# Mutating a minibinder against a TIGR02453 family protein

The target is a TIGR02453 family protein from the Bacteroidota/Chlorobiota group: MQSTYNLSPTFDFLKKISKNNNREWFTKNKAMYEAAYGQLISFADALLVEMNKHDTIETATGKKSLYRIYNDVRFSKDKSPYKNHLAGSLRRATKQLRGGYYYHIEPGNSFLAGGFWAPNAEDLLHIRRHLSEDPKTLKKILNQPVFKKTFGSLLGEQVKTAPRGFDITDPAIELIRNKQFIVKHTFTNEEVLSQNFHVTVSNTFKKMRPYLDYMSEILTTDLNGEAL

The starting binder has 78 residues: MKIIIFYAITKDGYRLKIILKQDDDINDDESENELIIYDKDGKELSREILPFKELWGLYILLELGESPFFKYIETIQE

Co-folded model of the target and the binder:
Amino acid sequence: MQSTYNLSPTFDFLKKISKNNNREWFTKNKAMYEAAYGQLISFADALLVEMNKHDTIETATGKKSLYRIYNDVRFSKDKSPYKNHLAGSLRRATKQLRGGYYYHIEPGNSFLAGGFWAPNAEDLLHIRRHLSEDPKTLKKILNQPVFKKTFGSLLGEQVKTAPRGFDITDPAIELIRNKQFIVKHTFTNEEVLSQNFHVTVSNTFKKMRPYLDYMSEILTTDLNGEAL
Amino acid sequence: MKIIIFYAITKDGYRLKIILKQDDDINDDESENELIIYDKDGKELSREILPFKELWGLYILLELGESPFFKYIETIQE
Repeated sequence: MQSTYNLSPTFDFLKKISKNNNREWFTKNKAMYEAAYGQLISFADALLVEMNKHDTIETATGKKSLYRIYNDVRFSKDKSPYKNHLAGSLRRATKQLRGGYYYHIEPGNSFLAGGFWAPNAEDLLHIRRHLSEDPKTLKKILNQPVFKKTFGSLLGEQVKTAPRGFDITDPAIELIRNKQFIVKHTFTNEEVLSQNFHVTVSNTFKKMRPYLDYMSEILTTDLNGEAL
Repeated sequence: MKIIIFYAITKDGYRLKIILKQDDDINDDESENELIIYDKDGKELSREILPFKELWGLYILLELGESPFFKYIETIQE
């Protein structure tokens, strides 16, 4: 089905708010914001339809996936009250479908990201134990040509040495040192402005699935492969 | 209930403590999530309750290095 959205007004608004980032301008131009945000809602609804073709998404509507434009600037050098981007997140539905999806609309810097944001201490230890026992499966997934071409390497910070309970000489130490397990893909402005961008985004998220599914298996099973 | 605590440091050197609560049995809109801001000497300057989604969005941007307002230096998880 052909989408009925156009993100050009969204890009135009984001460019203008970036140059006029103050409350007076925003209030005067609120109709432009509402039109831009409305197009983004239509995009997010269309994206949600595509995502549910290959995953099970708990997020109920495109609008519910979207973040507010408001910034918290109280202790920032930059006192701009509004974001220079609009973005959203989609959550996977069941306890067995761990990980999440993030999409980001910003002129010149649009991207998606996905994976395992801020695993709690129990989950992180569990991941690390699995990786110490079998690093080869995840390494194989991360090094698949389509995956590597699309996402490159895992992003995020690492602990400086070996985490508590692990040896710096562990063959899996570079995976074990990760604090989170996230990948990213950047889009051109031309891709964002196409009428099929929701399909492009969904297909790119689908390329994460071997990774998301393996990590979800790790997080929901013990070291013997039995359900937790 | 899952509790995630992490820290970020602003470009001006203030430290943020972010407490996220996620409960499979409770709607994310109903969870109490905290943003706590400390000065350079470690004294608490402010504390507020914010929606899970907004603090999660902030965390996502910090982890990606995409925040225009905050320098992300360290995550400590509980």

The site on the target includes a largely nonpolar patch of Tyr102, Phe111, Ala113 and Trp117, a loop carrying Phe75, and polar residues such as Glu157, Lys179 and Gln180. All structures and outcomes here are computed predictions, untested by experiment. Each trial mutates the parent, meaning the best binder so far.

## Trial 1

Binder loop residue Asp12 hydrogen-bonds to the backbone of target Lys77. If Asp12 to Asn were made, would predicted binding suffer?

Result: No, it would hold steady, and the parent stays. Asn12 makes no lasting contact, so this bond appears dispensable.

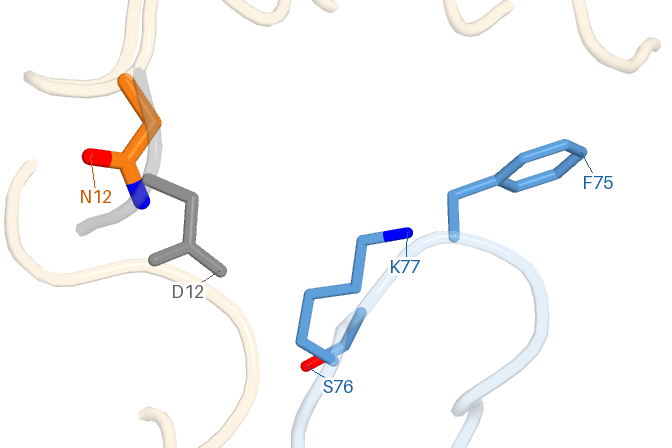
Asp12 to Asn near target Lys77, with the old side chain gray, the new one orange and target residues blue. In every panel, a dashed line is a polar contact in that particular model; the discussion ignores those that don't recur across predictions.

## Trial 2

Leu64, in the binder's helix, rests on target Tyr102, Phe111 and Ala113. Can the Leu64 to Tyr variant out-bind the parent in the model?

Result: No, it falls short. The variant cannot be placed reliably, but a larger ring with a polar hydroxyl may fit this patch poorly.

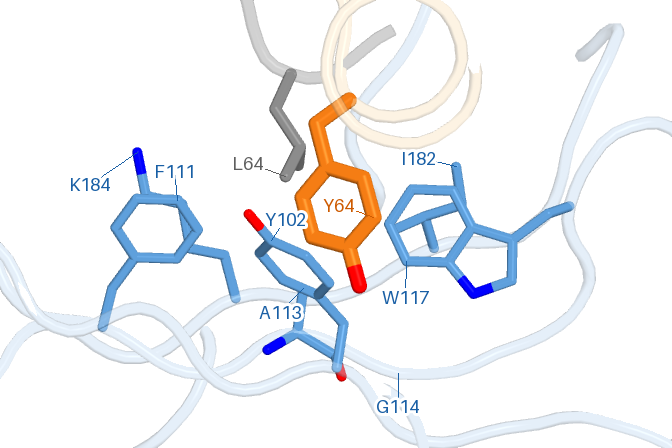
Leu64 to Tyr, laid onto the parent's pose, with target Tyr102, Phe111 and Ala113.

## Trial 3

Binder helix residue Glu63 touches target Trp117 and hydrogen-bonds to Gln180, while strand residue Gln77 grazes target Pro119, Asn120 and Leu124. What are Glu63 to Ile and Gln77 to His predicted to do to binding?

Result: Binding improves greatly, and this variant becomes the parent. Ile63 lies against target Gln180, and His77 hydrogen-bonds to the Pro119 backbone. Removing a charge beside the nonpolar patch may help, although neither mutation is tested alone.

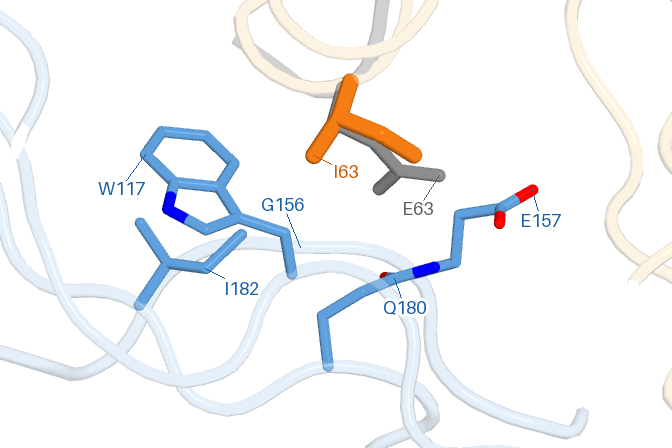
Glu63 to Ile with target Trp117 and Gln180.

## Trial 4

Binder strand residue Thr10 contacts target Phe75 and hydrogen-bonds to its backbone, while helix residue Leu61 meets target His85. Would Thr10 to Trp with Leu61 to Tyr be expected to bind less well than the parent?

Result: Yes, less well. Tyr61 still meets His85, but Trp10 only brushes target Ser76, and hydrogen bonds from binder Asp12 and Tyr59 disappear. Either larger ring could disturb the fit.

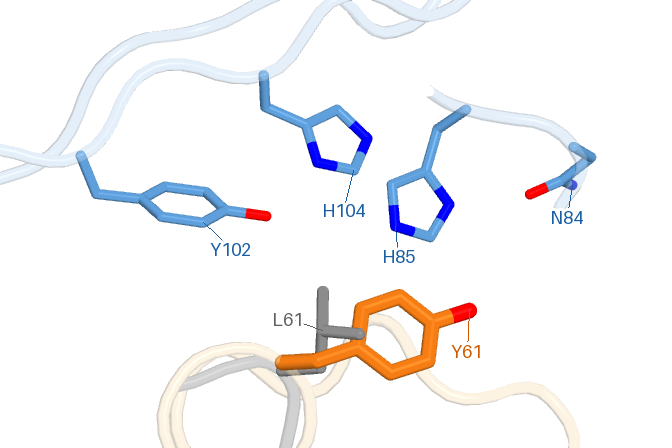
Leu61 to Tyr with target His85 and Tyr102.

## Trial 5

In a binder loop, Asp24 touches target Lys95 and Asp25 has no steady partner. What do Asp24 to Lys and Asp25 to Leu do to the modelled interaction?

Result: Nothing notable, so the parent stays. Leu25 takes over the Lys95 contact that Lys24 gives up, perhaps an even exchange.

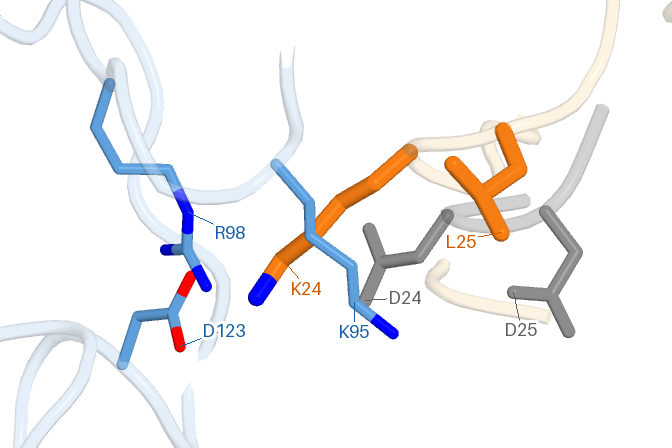
Asp24 to Lys and Asp25 to Leu near target Lys95.

## Trial 6

On the binder's strands, Leu16 touches target Phe75, and Thr75 hydrogen-bonds to target Glu157 and Lys179. If Leu16 to Ala and Thr75 to Ser were made, would computed binding suffer?

Result: No, it would hold steady, and the parent is kept. Both smaller residues lose their contacts, but new ones from binder Leu50 to target Asp72 and binder Glu54 to target Arg68 may compensate.

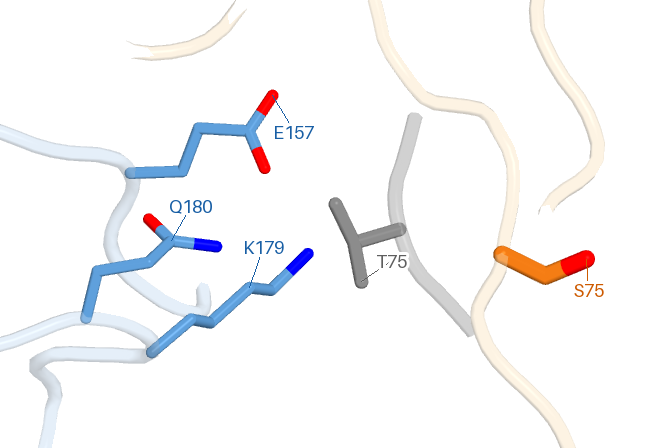
Thr75 to Ser with target Glu157 and Lys179.

## Trial 7

The parent still has Asp24 against target Lys95 and Asp25 free. Can Asp24 to Gln with Asp25 to Trp give stronger predicted binding?

Result: No, it ties and is set aside. Both new residues merely skim target Arg91, suggesting that these loop positions contribute little.

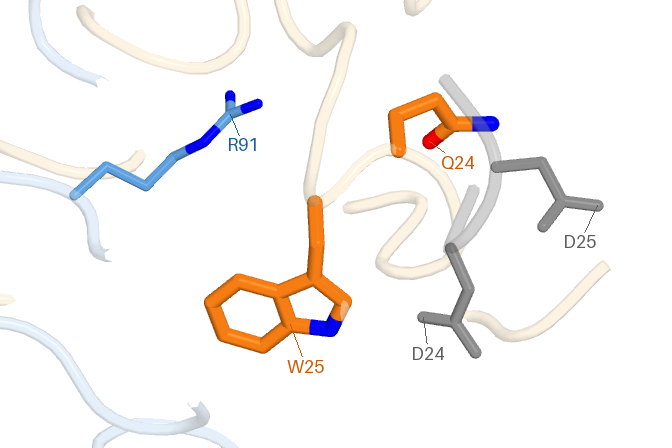
Asp24 to Gln and Asp25 to Trp near target Arg91, with the parent laid onto the new pose.

## Trial 8

Binder Asp12 hydrogen-bonds to target Ser76 and the Lys77 backbone, while strand residue Glu74 grazes target Glu157. Do Asp12 to Ala and Glu74 to Arg affect modelled binding?

Result: They don't appear to, and the parent stays. Ala12 hardly reaches Lys77. Arg74 only grazes Glu157, probably too lightly for the opposite charges to matter.

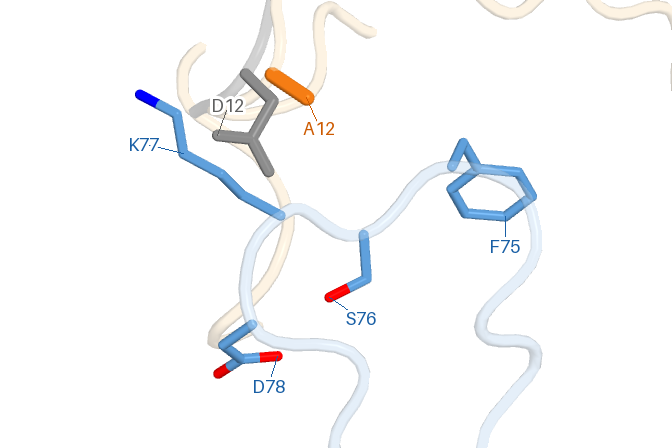
Asp12 to Ala with target Ser76 and Lys77.

## Trial 9

Binder helix residue Ile60 sits against target Tyr102 and Trp117, while Asp25 has no steady contact. Would Asp25 to Glu with Ile60 to Ser be predicted to bind less well than the parent?

Result: Yes, far less well. Ser60 still touches both rings, but the binder shifts. Glu25 remains free, and other changes there are tolerated, so the likelier cause is small, polar serine covering the aromatic surface poorly.

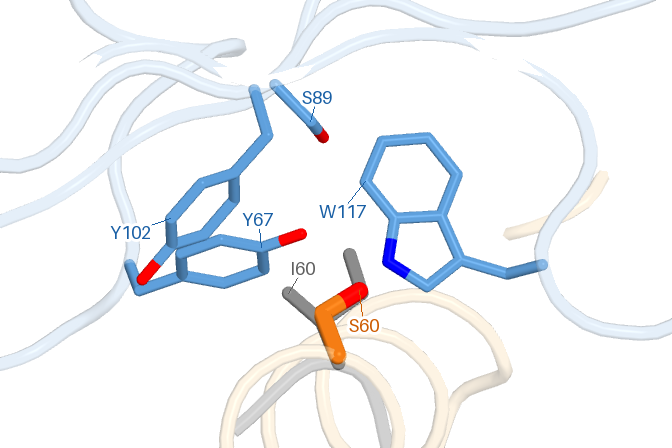
Ile60 to Ser with target Tyr102 and Trp117.

## Trial 10

Binder loop residue Glu66 forms a salt bridge with target Lys184, hydrogen-bonds to Asn109 and touches Phe111, close to the like charge of Glu106. The binder's terminal Glu78 brushes target Ala121. What do Glu66 to Val and Glu78 to Arg do to the computed interaction?

Result: They loosen it. Val66 keeps only Phe111, and Arg78 finds no steady partner. Losing the polar contacts at position 66 plausibly outweighs any relief from repulsion.

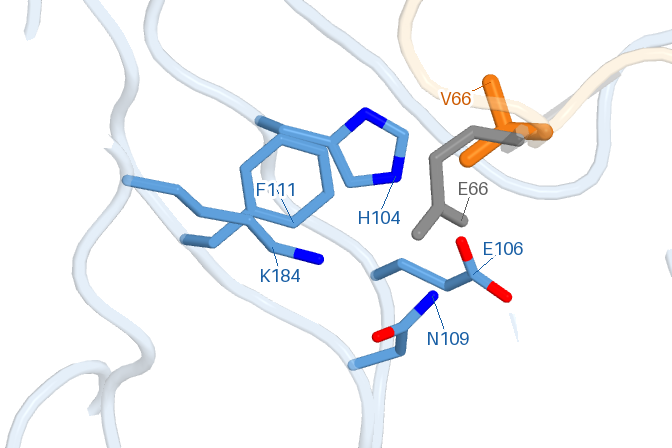
Glu66 to Val with target Asn109, Phe111 and Lys184.

## Trial 11

In the binder's helix, Glu54 lies near the like-charged target Asp72, and Ile60 contacts target Tyr102 and Trp117. If Glu54 to Asn and Ile60 to Phe were made, would predicted binding suffer?

Result: Yes, severely. No dependable binding arrangement emerges, so contacts cannot explain the loss. Crowding by Phe60 is possible, but Asn54 may share the blame.

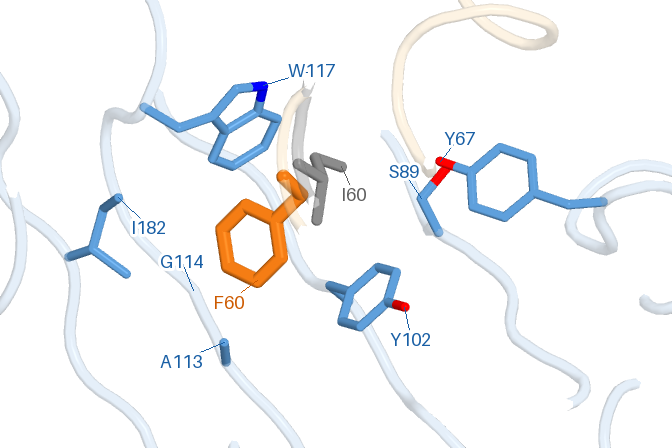
Ile60 to Phe with target Tyr102 and Trp117.

## Trial 12

Binder Thr10 and His77 hydrogen-bond to the backbones of target Phe75 and Pro119, respectively. Can Thr10 to Asp with His77 to Gln out-bind the parent in the model?

Result: Yes, and it becomes the parent, retaining Ile63. Asp10 only grazes Phe75. Gln77, the starting residue, now hydrogen-bonds to the backbones of target Pro119 and Lys179 and lies against Asn120 and Leu124. Its amide bridging these loops may explain the gain, though Asp10 could contribute.

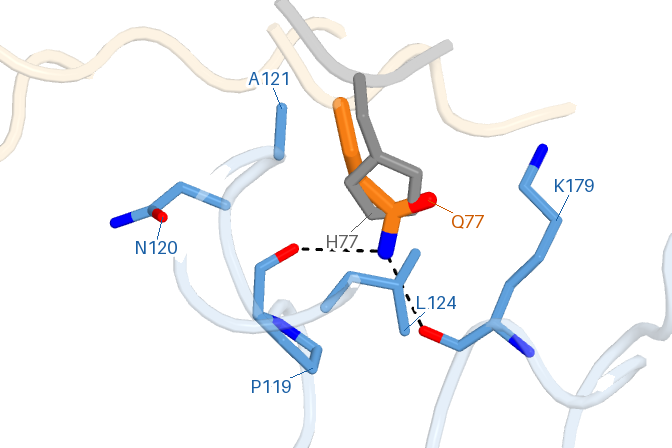
His77 to Gln with target Pro119, Asn120 and Lys179.

## Trial 13

Binder Ile60 still rests on target Tyr102 and Trp117. Does Ile60 to Trp alone affect predicted binding?

Result: It seems to: binding weakens. Trp60 additionally reaches target Ala113 and Gly114, but binder Ile63 and Leu64 both lose target Trp117. The bulky ring apparently gains contacts at its neighbors' expense.

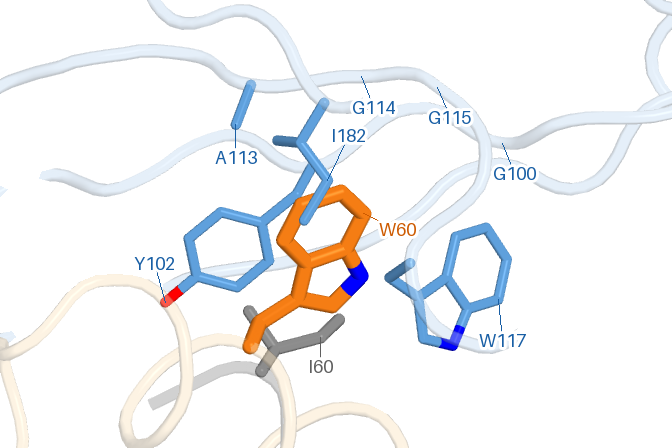
Ile60 to Trp with target Tyr102, Ala113, Gly114 and Trp117.

## Trial 14

Binder Ile63 contacts target Trp117, Gln180 and Ile182, while Gln77 bridges target Pro119 and Lys179. Would Ile63 to His with Gln77 to Trp be expected to bind less well than the parent?

Result: Yes, less well. His63 makes only glancing contacts, and Trp77 touches target Asn120 without the backbone hydrogen bonds. Lost packing, lost bonding or both could be responsible.

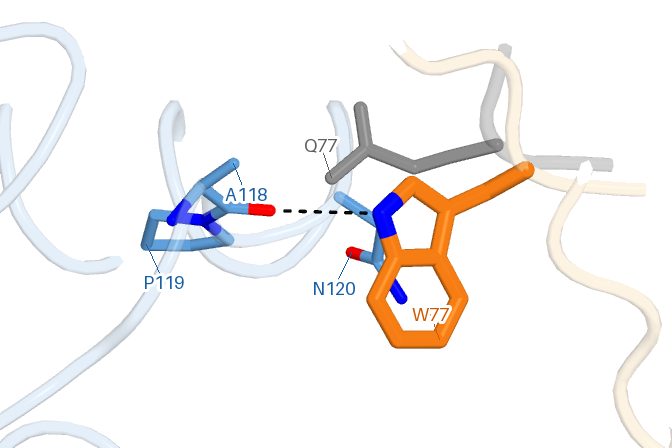
Gln77 to Trp near target Pro119 and Asn120, with the parent laid onto the new pose.

## Trial 15

Binder strand residue Tyr72 lies against target Glu157 and hydrogen-bonds to it. What does Tyr72 to Leu do to the modelled interaction?

Result: It tightens it, giving a new parent. Leu72 touches Glu157 without the hydrogen bond. Binder Leu64, Glu66 and Phe70 gain contacts with target Ala113, Lys184 and Phe75, respectively, while some others lapse. The smaller side chain may let the binder settle better overall.

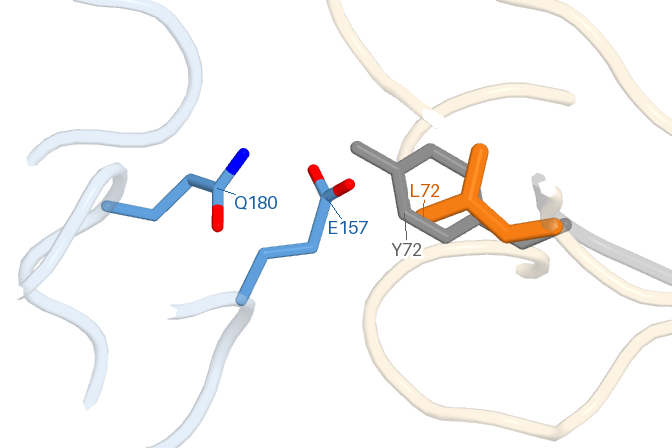
Tyr72 to Leu with target Glu157 and Gln180.

## Trial 16

Binder loop residue Ser67 has no lasting target contact. If Ser67 to His were made, would computed binding suffer?

Result: No, it would hold steady, and the parent stays. His67 also finds no partner, which probably explains the tolerance.

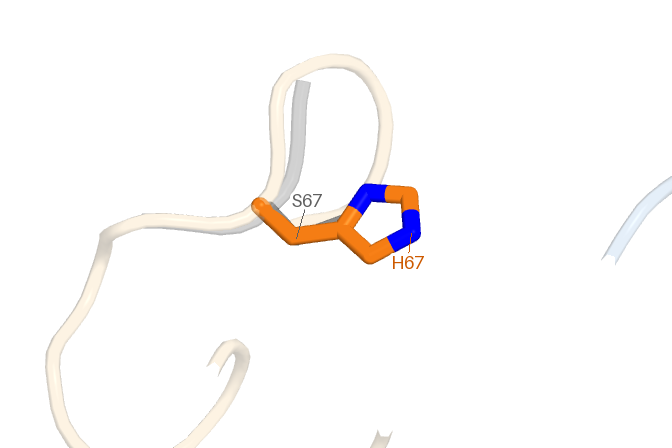
Ser67 to His, with no target residue near enough to draw.

## Trial 17

Binder strand residue Tyr14 skims target Phe75. Helix residue Lys53 leans on target Tyr67 and hydrogen-bonds to the Lys64 and Leu66 backbones. Can Tyr14 to Leu with Lys53 to Val beat the parent's predicted binding?

Result: No, it falls short. Leu14 loses contact, and Val53 keeps only Tyr67. Valine has no amino group to offer backbone carbonyls, a likely cost, although the mutations are not tested separately.

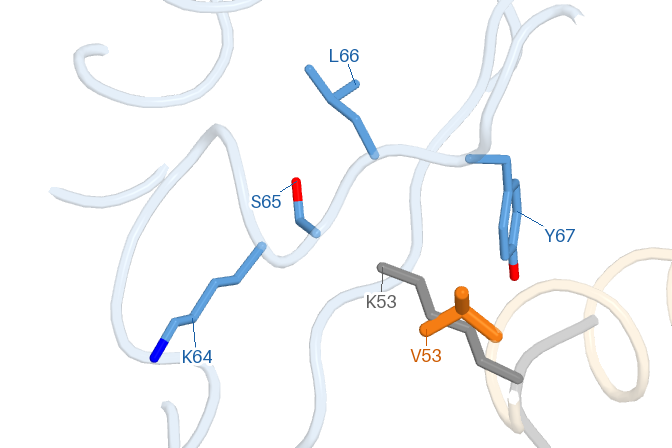
Lys53 to Val with target Lys64, Leu66 and Tyr67.

## Trial 18

Binder Leu64 contacts target Tyr102, Phe111, Ala113 and Trp117, while Glu66 engages target Asn109, Phe111 and Lys184. Do Leu64 to Ile and Glu66 to His affect modelled binding?

Result: They don't appear to, so the parent stays. Ile64 meets target Phe111, Trp117 and Leu155, and His66 hydrogen-bonds to target His104 and Glu106. Similar nonpolar bulk and replacement polar bonds may balance the losses.

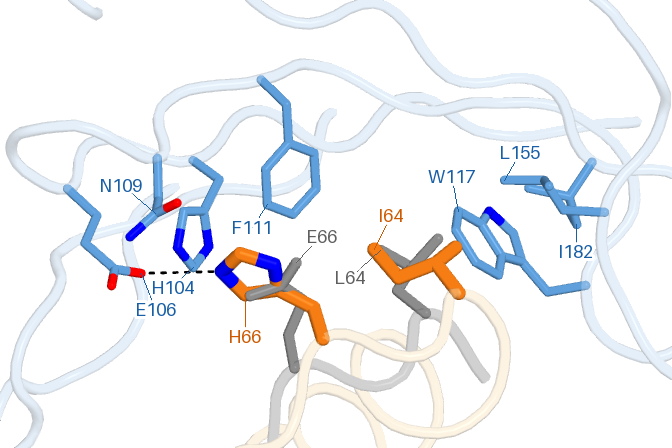
Leu64 to Ile and Glu66 to His with target His104, Glu106, Phe111 and Trp117.

## What this target wants

The best design comes from trial 15 and is predicted to bind far better than the start. It carries Thr10 to Asp, Glu63 to Ile and Tyr72 to Leu: MKIIIFYAIDKDGYRLKIILKQDDDINDDESENELIIYDKDGKELSREILPFKELWGLYILLILGESPFFKLIETIQE

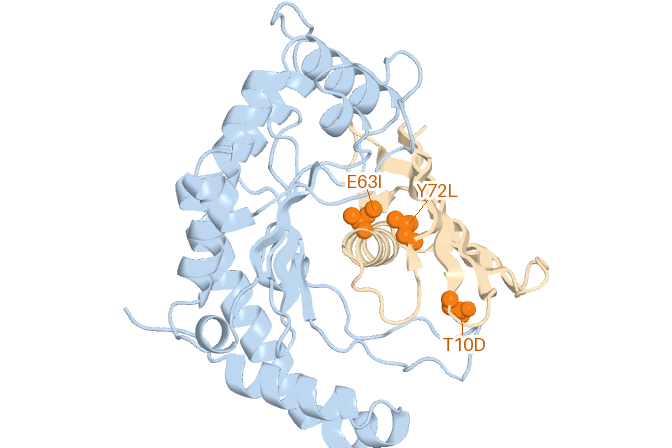
The final complex, with the target pale blue, the binder pale orange and side chains that differ from the start as orange spheres.

The predictions favor a binder helix presenting medium-sized aliphatic side chains, here Ile60, Ile63 and Leu64, to the patch around target Tyr102, Phe111 and Trp117. They also prefer leucine to tyrosine at binder position 72.

Around that core, they favor polar side chains with partners: binder Lys53 and Gln77 reaching target backbone, and glutamate or perhaps histidine at position 66. Binder Asp10 pairs with target Lys79 in the final model. These polar preferences, like that for Ile63, are inferred from paired mutations. Binder positions 12, 24, 25 and 67 appear tolerant.

The predictions argue most directly against tryptophan at binder position 60 and tyrosine at 64. Paired mutations also caution against serine or phenylalanine at 60, and against replacing the hydrogen-bonding side chains at 53, 66 and 77 with hydrophobic ones.